# Fitting an antibody to a PepSY domain-containing protein

This site on a PepSY domain-containing protein from Alphaproteobacteria poses a mixed chemical problem. Its strands expose aliphatic and aromatic side chains alongside acidic and basic ones, so an antibody that covers the nonpolar surface must also accommodate charges that would otherwise sit in water.

Target sequence: MTGSTYATGKPLPPRDQWVPRVFHRLSDAGAPMFYVIDLPADDDVSVHAELNPGTLKIEDALTGEVLWSLQ

Starting antibody Fv: VH: QVQLVQSGAEVKKPGSSVKVSCKASGYTFTDASYSWVRQAPGQGLEYLGIILPLLGKTNYNEKFKGRVTITADKSTSTAYMELSSLRSEDTAVYYCARSDLRSRGFFFDLDVWGQGTMVTVSS VL: DVVMTQSPLSLPVTLGQPASISCRSSQSLLQFNGQTNLYWFQQRPGQSPRRLIYKVSNRDSGVPDRFSGSGSGTDFTLKISRVEAEDVGVYYCMQSSQLPITFGQGTKLEIK

Here is the predicted structure of the unmutated complex.
Amino acid sequence: MTGSTYATGKPLPPRDQWVPRVFHRLSDAGAPMFYVIDLPADDDVSVHAELNPGTLKIEDALTGEVLWSLQ
Amino acid sequence: QVQLVQSGAEVKKPGSSVKVSCKASGYTFTDASYSWVRQAPGQGLEYLGIILPLLGKTNYNEKFKGRVTITADKSTSTAYMELSSLRSEDTAVYYCARSDLRSRGFFFDLDVWGQGTMVTVSS
Amino acid sequence: DVVMTQSPLSLPVTLGQPASISCRSSQSLLQFNGQTNLYWFQQRPGQSPRRLIYKVSNRDSGVPDRFSGSGSGTDFTLKISRVEAEDVGVYYCMQSSQLPITFGQGTKLEIK
């Protein structure tokens, strides 16, 4: 995802339609941690897991639905 | 109106623990995250940790590893921070602050603050 | 941890004159979604902090338009176009692009 389009060139939805995703990982010290980032609702979260090595799980922040997890 | 009301001031001895409450009103409690920040007298702001009550997830500043526990009670719309093994340098005003998870992706942005709770640690 | 460094730490200003506060981060605050989670808070004497500016440059409701934020990457600025007596207090920048959340040291604004 780059600027106003996906890497494929598709238009991104308006920012008010982006949804919060919770990314779980380990800190540099090895402790469980998470961060939250807004992403388009139709974005493929598995791409973000690939681009952010060390990601253990990605959830929808508003529902708790697990969208992706490391096998 | 969105409001965070904290428990009253506390005086504690070194080695003991303190648990500060933060009651939310005027908004759906689980639509927000709750952060704890402290301020020693005459000093700046220092982050302790955060809870997402809907998910039951917490994150702690590793500086306080093992001493800070943050919890939430959804039935009373109240977040809690407990600091153990108190030292004199833990004397500070402890604030809770929320971040609204539903408005325009404002995450960890501390848009509403409680009034603060003075915790004094002295022998 | 991302270190936030404010300058100056003490800012005496004549009423009606402009003021400028710098905040630098040890790492870029730009997230991969294109957002920059950089915030400015005001703490008046004896009060809780109040958010003034969110996401670099957006004023909160009720914040006078004499306050403006700018910057990108690692360098950010809060400006007050004409300082008023009510502006006395300590100003903090804060980043939440990476956990843990970190604050600058604070800038104490005083009327001289």
């Amino acid at each position: 995802m780059t600027g106003s389009t996906y890497a494929t060139g598709k238009p991104l939805p308006p920012r008010d339609q982006w949804v919060p995703r919770v990314f779980h990982r380990l800190s540099d010290a090895g402790a469980p941690m998470f961060y939250v980032i807004d992403l388009p609702a139709d974005d493929d979260v598995s791409v973000h897991a690939e681009l952010n090595p060390g990601t253990l799980k990605i959830e929808d922040a508003l529902t708790g639905e697990v969208l992706w997890s490391l096998q | 109106q969105v409001q965070l009301v904290q428990s009253g001031a506390e005086v504690k001895k070194p080695g003991s623990s303190v648990k500060v409450s933060c009651k939310a009103s005027g908004y759906t409690f689980t639509d927000a995250s709750y952060s704890w920040v402290r301020q020693a007298p005459g000093q700046g702001l220092e982050y302790l940790g955060i809870i997402l009550p809907l998910l039951g997830k917490t994150n702690y500043n590793e500086k306080f590893k093992g001493r800070v526990t943050i919890t939430a009670d959804k039935s009373t719309s109240t977040a809690y921070m407990e600091l153990s093994s108190l030292r004199s340098e833990d004397t500070a005003v402890y604030y809770c602050a929320r971040s609204d998870l539903r408005s325009r992706g404002f995450f960890f942005d501390l848009d509403v603050w409680g009034q603060g709770t003075m915790v004094t640690v002295s022998s | 941890d991302v270190v936030m460094t404010q300058s100056p730490l003490s800012l005496p200003v004549t009423l009606g004159q402009p003021a400028s506060i710098s905040c630098r981060s040890s790492q870029s605050l730009l997230q991969f979604n294109g957002q920059t989670n950089l915030y400015w808070f005001q703490q008046r004497p004896g009060q809780s902090p109040r958010r003034l500016i969110y996401k670099v440059s957006n004023r909160d409701s009720g914040v006078p338009d004499r306050f403006s934020g700018s910057g990108s990457g690692t360098d950010f600025t809060l400006k007050i176009s004409r300082v008023e007596a009510e502006d006395v207090g300590v100003y903090y920048c804060m980043q939440s692009s990476q956990l843990p959340i970190t604050f600058g040291q604070g800038t104490k604004l005083e009327i001289k």

Numbering runs sequentially along each chain and follows no antibody scheme. All structures and outcomes here are computed, with no experimental measurement behind them. Each step mutates the working design, meaning the best so far, and is compared with it.

## 1. Heavy-chain p.Leu101Gln and light-chain p.Gln35Glu

Heavy-chain Leu101, in CDR-H3, only grazes target Pro20 and Leu62, while light-chain Gln35, in CDR-L1, rests against target Arg15. With both mutated, predicted binding is essentially unchanged, and neither is kept.

The glutamate forms a salt bridge with target Arg15, and the new glutamine stays peripheral. Heavy-chain Lys57 gains a salt bridge to target Glu59, but heavy-chain Arg102 loses target Leu62. These gains and losses may cancel.

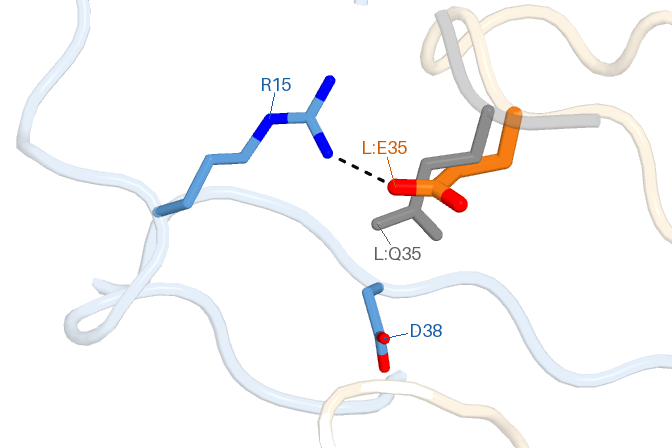
Light-chain p.Gln35Glu, with the old side chain gray, the new one orange, and target Arg15 and Asp38 blue. These views use one predicted model apiece and draw its polar contacts as dashes; the description keeps to bonds found in a majority of the models.

## 2. Heavy-chain p.Leu54Asp

Heavy-chain Leu54, in CDR-H2, lies against target Leu62. The aspartate variant is predicted to bind more weakly, so leucine stays.

The model cannot place this variant reliably. A plausible explanation is that a carboxylate pays to shed water beside a leucine and gets no compensating partner.

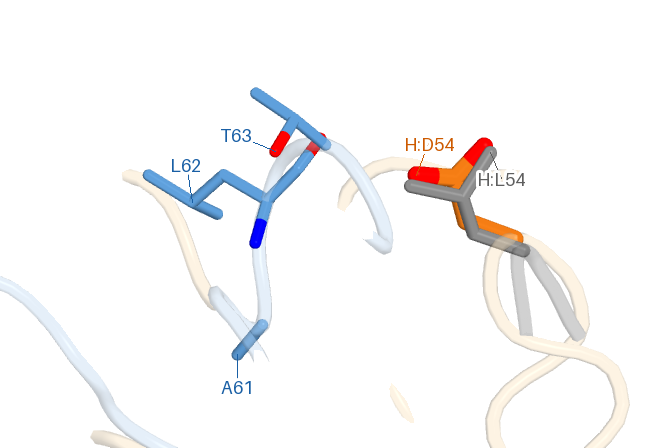
Heavy-chain p.Leu54Asp, overlaid on the earlier design's pose, with target Ala61, Leu62 and Thr63.

## 3. Heavy-chain p.Leu55Tyr

Next along the loop, heavy-chain Leu55 contacts target Val22 and Gly64. Tyrosine here makes a poorer predicted binder and is set aside.

No dependable bound structure emerges. The long, rigid ring may fit badly in a space that suits leucine.

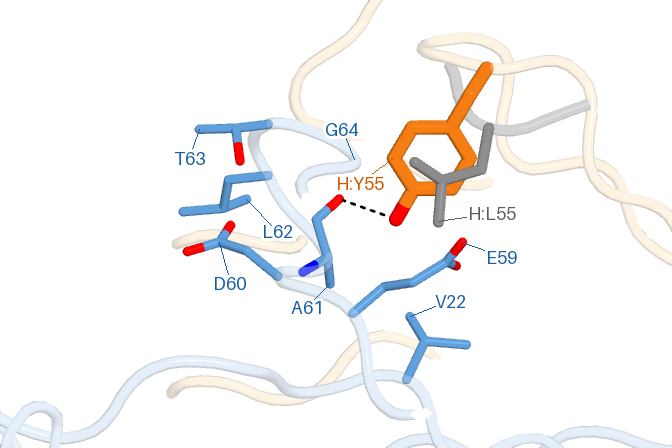
Heavy-chain p.Leu55Tyr with target Val22 and the stretch from Glu59 to Gly64.

## 4. Heavy-chain p.Leu54Val and light-chain p.Gly34Ala

Heavy-chain Leu54 meets target Leu62, and light-chain Gly34, in CDR-L1, just brushes target Arg15. The double mutant is predicted to bind about equally well, and the working design stands.

Valine touches target Leu62 and Thr63, while alanine lightly contacts target Thr2 and Gly3. Unlike aspartate, valine preserves the nonpolar character of heavy-chain position 54, which probably explains the tolerance.

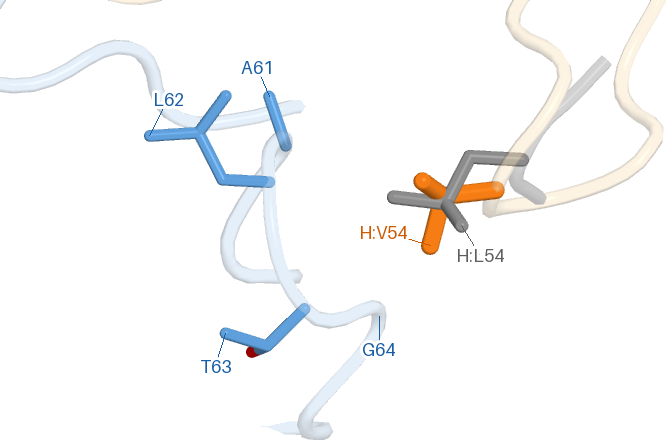
Heavy-chain p.Leu54Val with target Ala61, Leu62, Thr63 and Gly64.

## 5. Light-chain p.Asn33Phe

Light-chain Asn33, in CDR-L1, sits against target Ile37 and hydrogen-bonds to the backbone of target Asp38; its own backbone bonds to target Arg15. With phenylalanine, the antibody is predicted to bind more weakly, and asparagine is retained.

The new contacts are uncertain. Phenylalanine cannot reproduce the amide's hydrogen bond, and its bulk may also displace the loop.

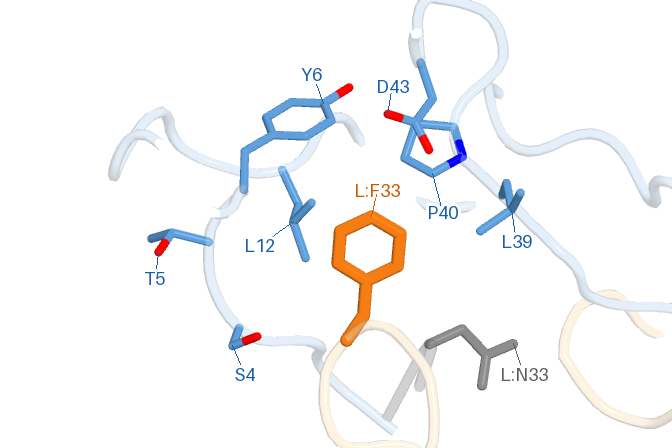
Light-chain p.Asn33Phe with target residues including Tyr6, Leu12, Leu39 and Pro40.

## 6. Heavy-chain p.Leu55Lys and p.Arg102Phe

Heavy-chain Leu55 touches target Val22 and Gly64, and heavy-chain Arg102, in CDR-H3, leans on target Leu62. Changing both yields a poorer predicted binder, which is dropped.

There is no trustworthy pose to inspect. Putting a charge against target Val22 could be costly, but either mutation might be responsible.

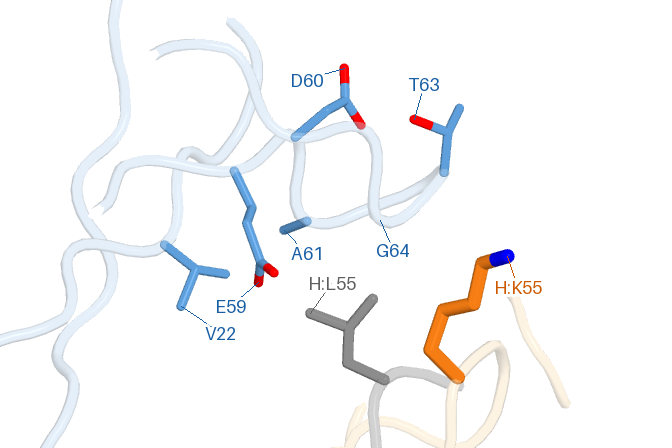
Heavy-chain p.Leu55Lys with target residues including Val22, Glu59, Asp60 and Gly64.

## 7. Heavy-chain p.Phe107Asn

Heavy-chain Phe107, in CDR-H3, covers target Pro20 and Val36. The asparagine variant is predicted to bind more tightly and becomes the working design.

Asparagine itself hardly reaches target Val36. Instead, heavy-chain Phe106 takes over both nonpolar contacts and adds a backbone hydrogen bond to target Asp38, although light-chain Asn33 loses its backbone bond to target Arg15. The benefit probably comes from rearranging the loop: a mutation can act through its neighbours.

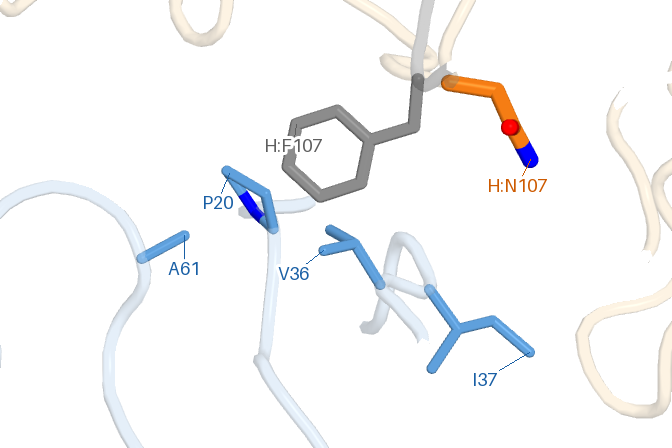
Heavy-chain p.Phe107Asn with target Pro20, Val36, Ile37 and Ala61.

## 8. Heavy-chain p.Arg104Asn

Heavy-chain Arg104, also in CDR-H3, lies against target Asp16. Asparagine makes no appreciable difference to predicted binding and is not adopted.

The new side chain contacts target Arg15 instead, suggesting an even trade at this charged patch.

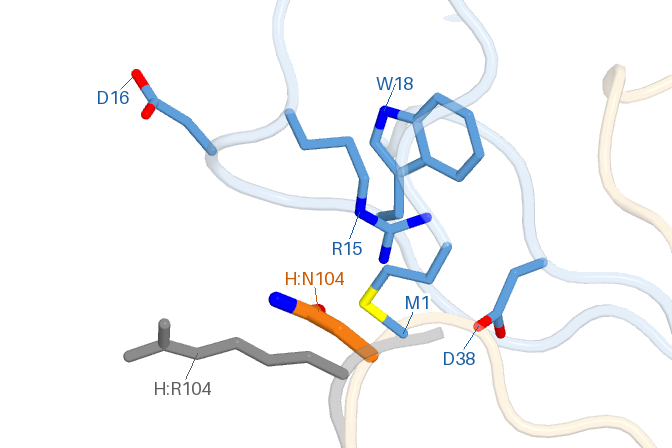
Heavy-chain p.Arg104Asn with target Met1, Arg15, Asp16, Trp18 and Asp38.

## 9. Heavy-chain p.Leu55Phe and p.Gly105Ala

Heavy-chain Leu55 rests on target Val22, while the backbone of heavy-chain Gly105 hydrogen-bonds to target Asp38. This double mutant is predicted to bind far more weakly and is discarded.

Its bound position is unresolved. The ring may crowd the site, as proposed for tyrosine, and alanine may restrict a CDR-H3 conformation open to glycine. The two effects cannot be separated.

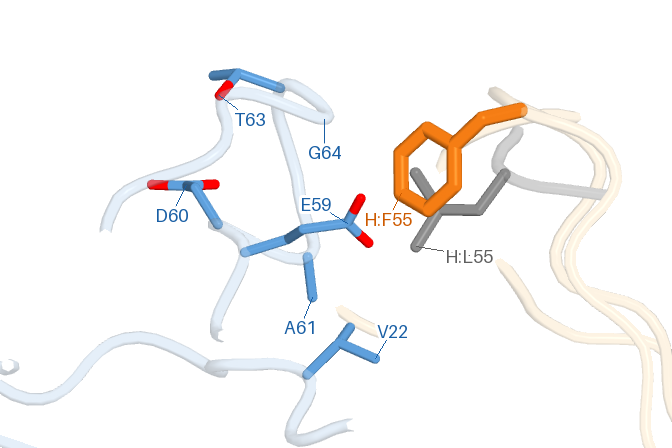
Heavy-chain p.Leu55Phe with target residues including Val22, Glu59, Thr63 and Gly64.

## 10. Light-chain p.Phe32Lys

Light-chain Phe32, in CDR-L1, nestles among target Phe23, Ile37, Leu39, His48 and Asn52. The lysine variant is a much poorer predicted binder, so phenylalanine remains.

The prediction settles on no reliable complex. Lysine probably sacrifices the ring's broad packing while bringing a charge into largely nonpolar surroundings.

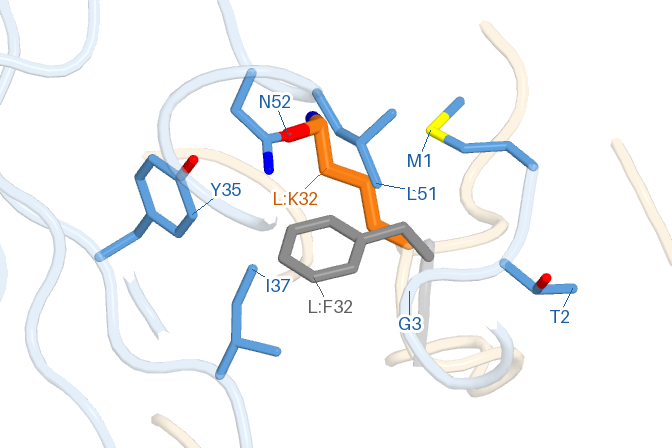
Light-chain p.Phe32Lys with target residues including Tyr35, Ile37, Leu51 and Asn52.

## 11. Heavy-chain p.Lys57Leu

Heavy-chain Lys57, in CDR-H2, lies along target His24 and Phe34, near the positive charge of the target's own Lys57. With leucine, the antibody is predicted to bind far more tightly, and the mutation joins the working design.

Leucine keeps both packing partners without the charge. The likely gain is relief from repulsion, together with a side chain that is easier to bury against an aromatic ring.

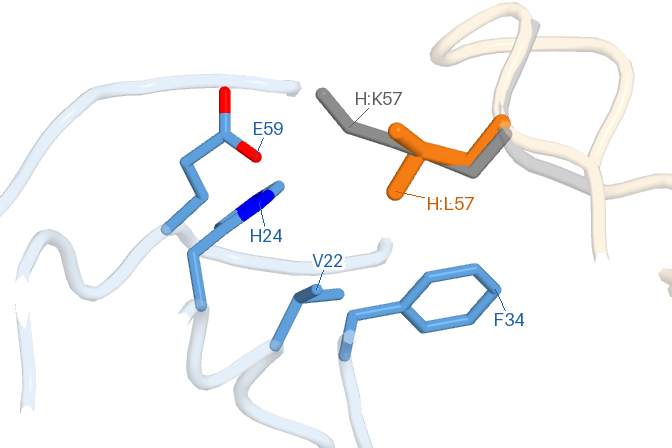
Heavy-chain p.Lys57Leu with target Val22, His24, Phe34 and Glu59.

## 12. Light-chain p.Gln35Val

Light-chain Gln35 now both touches and hydrogen-bonds to target Arg15. Valine gives a comparable predicted binder and is not carried forward.

It makes only glancing contact with that arginine. The lost hydrogen bond seems to be worth little, perhaps because water can replace it.

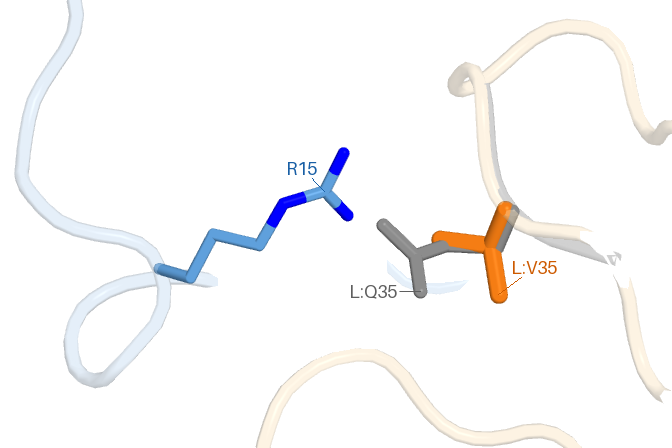
Light-chain p.Gln35Val with target Arg15.

## 13. Heavy-chain p.Leu52Ile

Heavy-chain Leu52, in CDR-H2, presses against target Phe34. The isoleucine variant is predicted to bind more weakly, leaving the working design unchanged.

Isoleucine still meets target Phe34, but heavy-chain Arg102 loses its contact with target Leu62. Branching nearer the backbone may shift neighbouring loops. However, the same contact disappears in step 1 without a net penalty, so the contacts do not fully explain this result.

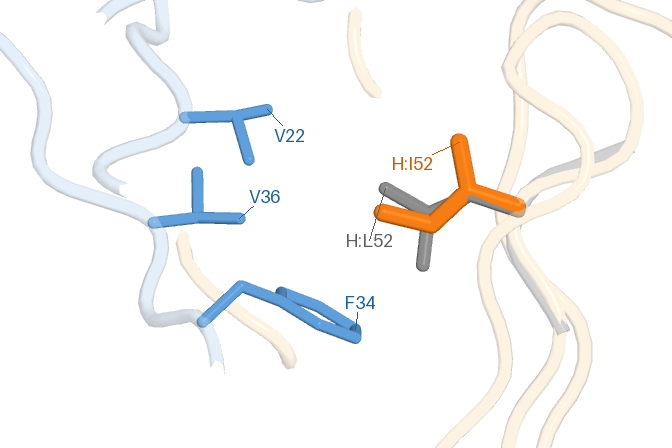
Heavy-chain p.Leu52Ile with target Val22, Phe34 and Val36.

## 14. Heavy-chain p.Phe106Gly and light-chain p.Gln35Asp

In the current model, heavy-chain Phe106 engages target Asp38 through a backbone hydrogen bond, and light-chain Gln35 touches and hydrogen-bonds to target Arg15. The double mutant is a better predicted binder, and both mutations are kept.

Glycine scarcely touches target Asp38, but heavy-chain Asn107 gains a hydrogen bond to that residue. The new aspartate forms a salt bridge with target Arg15, despite lying near the like-charged target Asp38. Loop freedom, charge pairing or both may help. Neither mutation is tested alone, and a similar salt bridge in step 1 comes with no net gain.

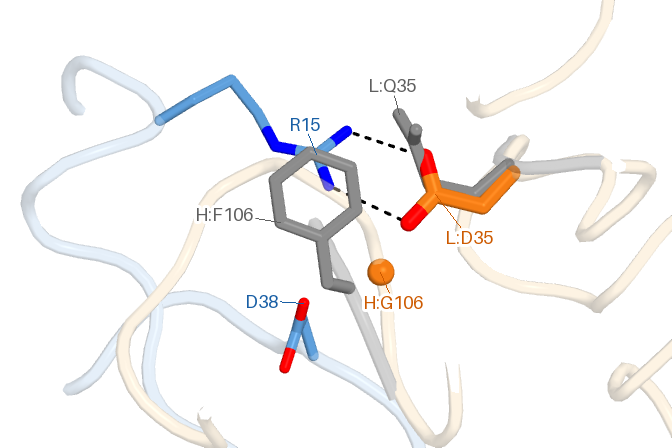
Light-chain p.Gln35Asp and heavy-chain p.Phe106Gly with target Arg15 and Asp38.

## 15. Heavy-chain p.Leu54Tyr and light-chain p.Asn33Val

Heavy-chain Leu54 contacts target Leu62 and Thr63. Light-chain Asn33 touches target Ile37 and hydrogen-bonds to the backbone of target Asp38. With both replaced, the antibody is predicted to bind more weakly, and neither mutation is kept.

Tyrosine retains leucine's partners and adds a hydrogen bond to the backbone of target Thr63. Valine contacts target Met1 and Ile37 but cannot make asparagine's hydrogen bond. Meanwhile, heavy-chain Leu55 trades target Gly64 for Ala61, and light-chain Phe32 loses target Tyr35 and Leu39. Disturbance of CDR-L1 would fit step 5, though tyrosine may also contribute.

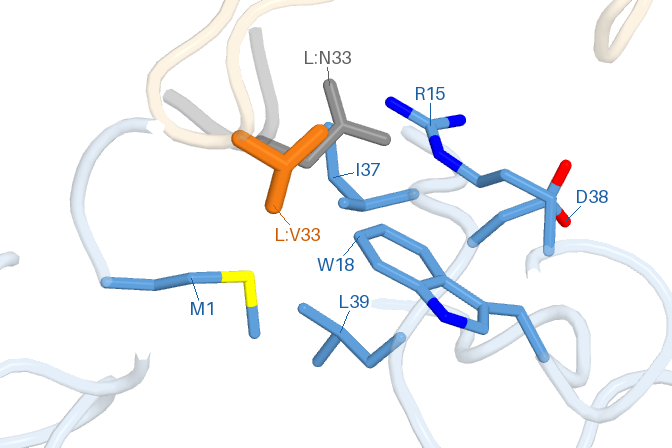
Light-chain p.Asn33Val with target residues including Met1, Ile37, Asp38 and Leu39.

## The resulting design and what the target wants

The best design overall comes from step 14 and carries heavy-chain p.Lys57Leu, p.Phe106Gly and p.Phe107Asn with light-chain p.Gln35Asp. It is predicted to bind far more tightly than the start, and its interface is modelled with confidence.

Final sequence: VH: QVQLVQSGAEVKKPGSSVKVSCKASGYTFTDASYSWVRQAPGQGLEYLGIILPLLGLTNYNEKFKGRVTITADKSTSTAYMELSSLRSEDTAVYYCARSDLRSRGGNFDLDVWGQGTMVTVSS VL: DVVMTQSPLSLPVTLGQPASISCRSSQSLLQFNGDTNLYWFQQRPGQSPRRLIYKVSNRDSGVPDRFSGSGSGTDFTLKISRVEAEDVGVYYCMQSSQLPITFGQGTKLEIK

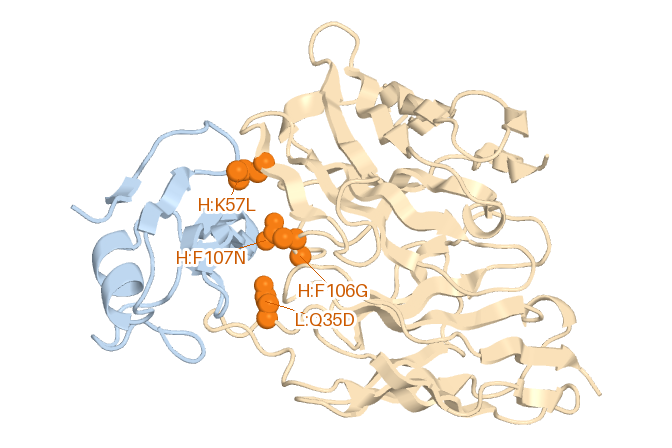
The whole final complex, with the target pale blue, the antibody pale orange and side chains that differ from the start as orange spheres.

The predictions favor an aliphatic CDR-H2 face, with heavy-chain Leu52 and Leu57 against target Phe34, heavy-chain Leu55 against target Val22, and heavy-chain leucine or valine at 54 against target Leu62. In CDR-L1 they favor aromatic light-chain Phe32 on the patch around target Ile37, with light-chain Asn33 bonding to the target backbone.

Near target Asp38, they favor a less bulky CDR-H3, with heavy-chain Asn107 following glycines at 105 and 106, although neither glycine is tested separately. Positions facing target Arg15 and Asp16 appear more forgiving: light-chain Asp35 and heavy-chain Arg104 supply complementary charges, but neither is shown to be essential.

The changes to avoid, on these predictions, are charges on the nonpolar contacts, aromatic rings at heavy-chain 55, isoleucine at heavy-chain 52, and nonpolar replacements for light-chain Asn33.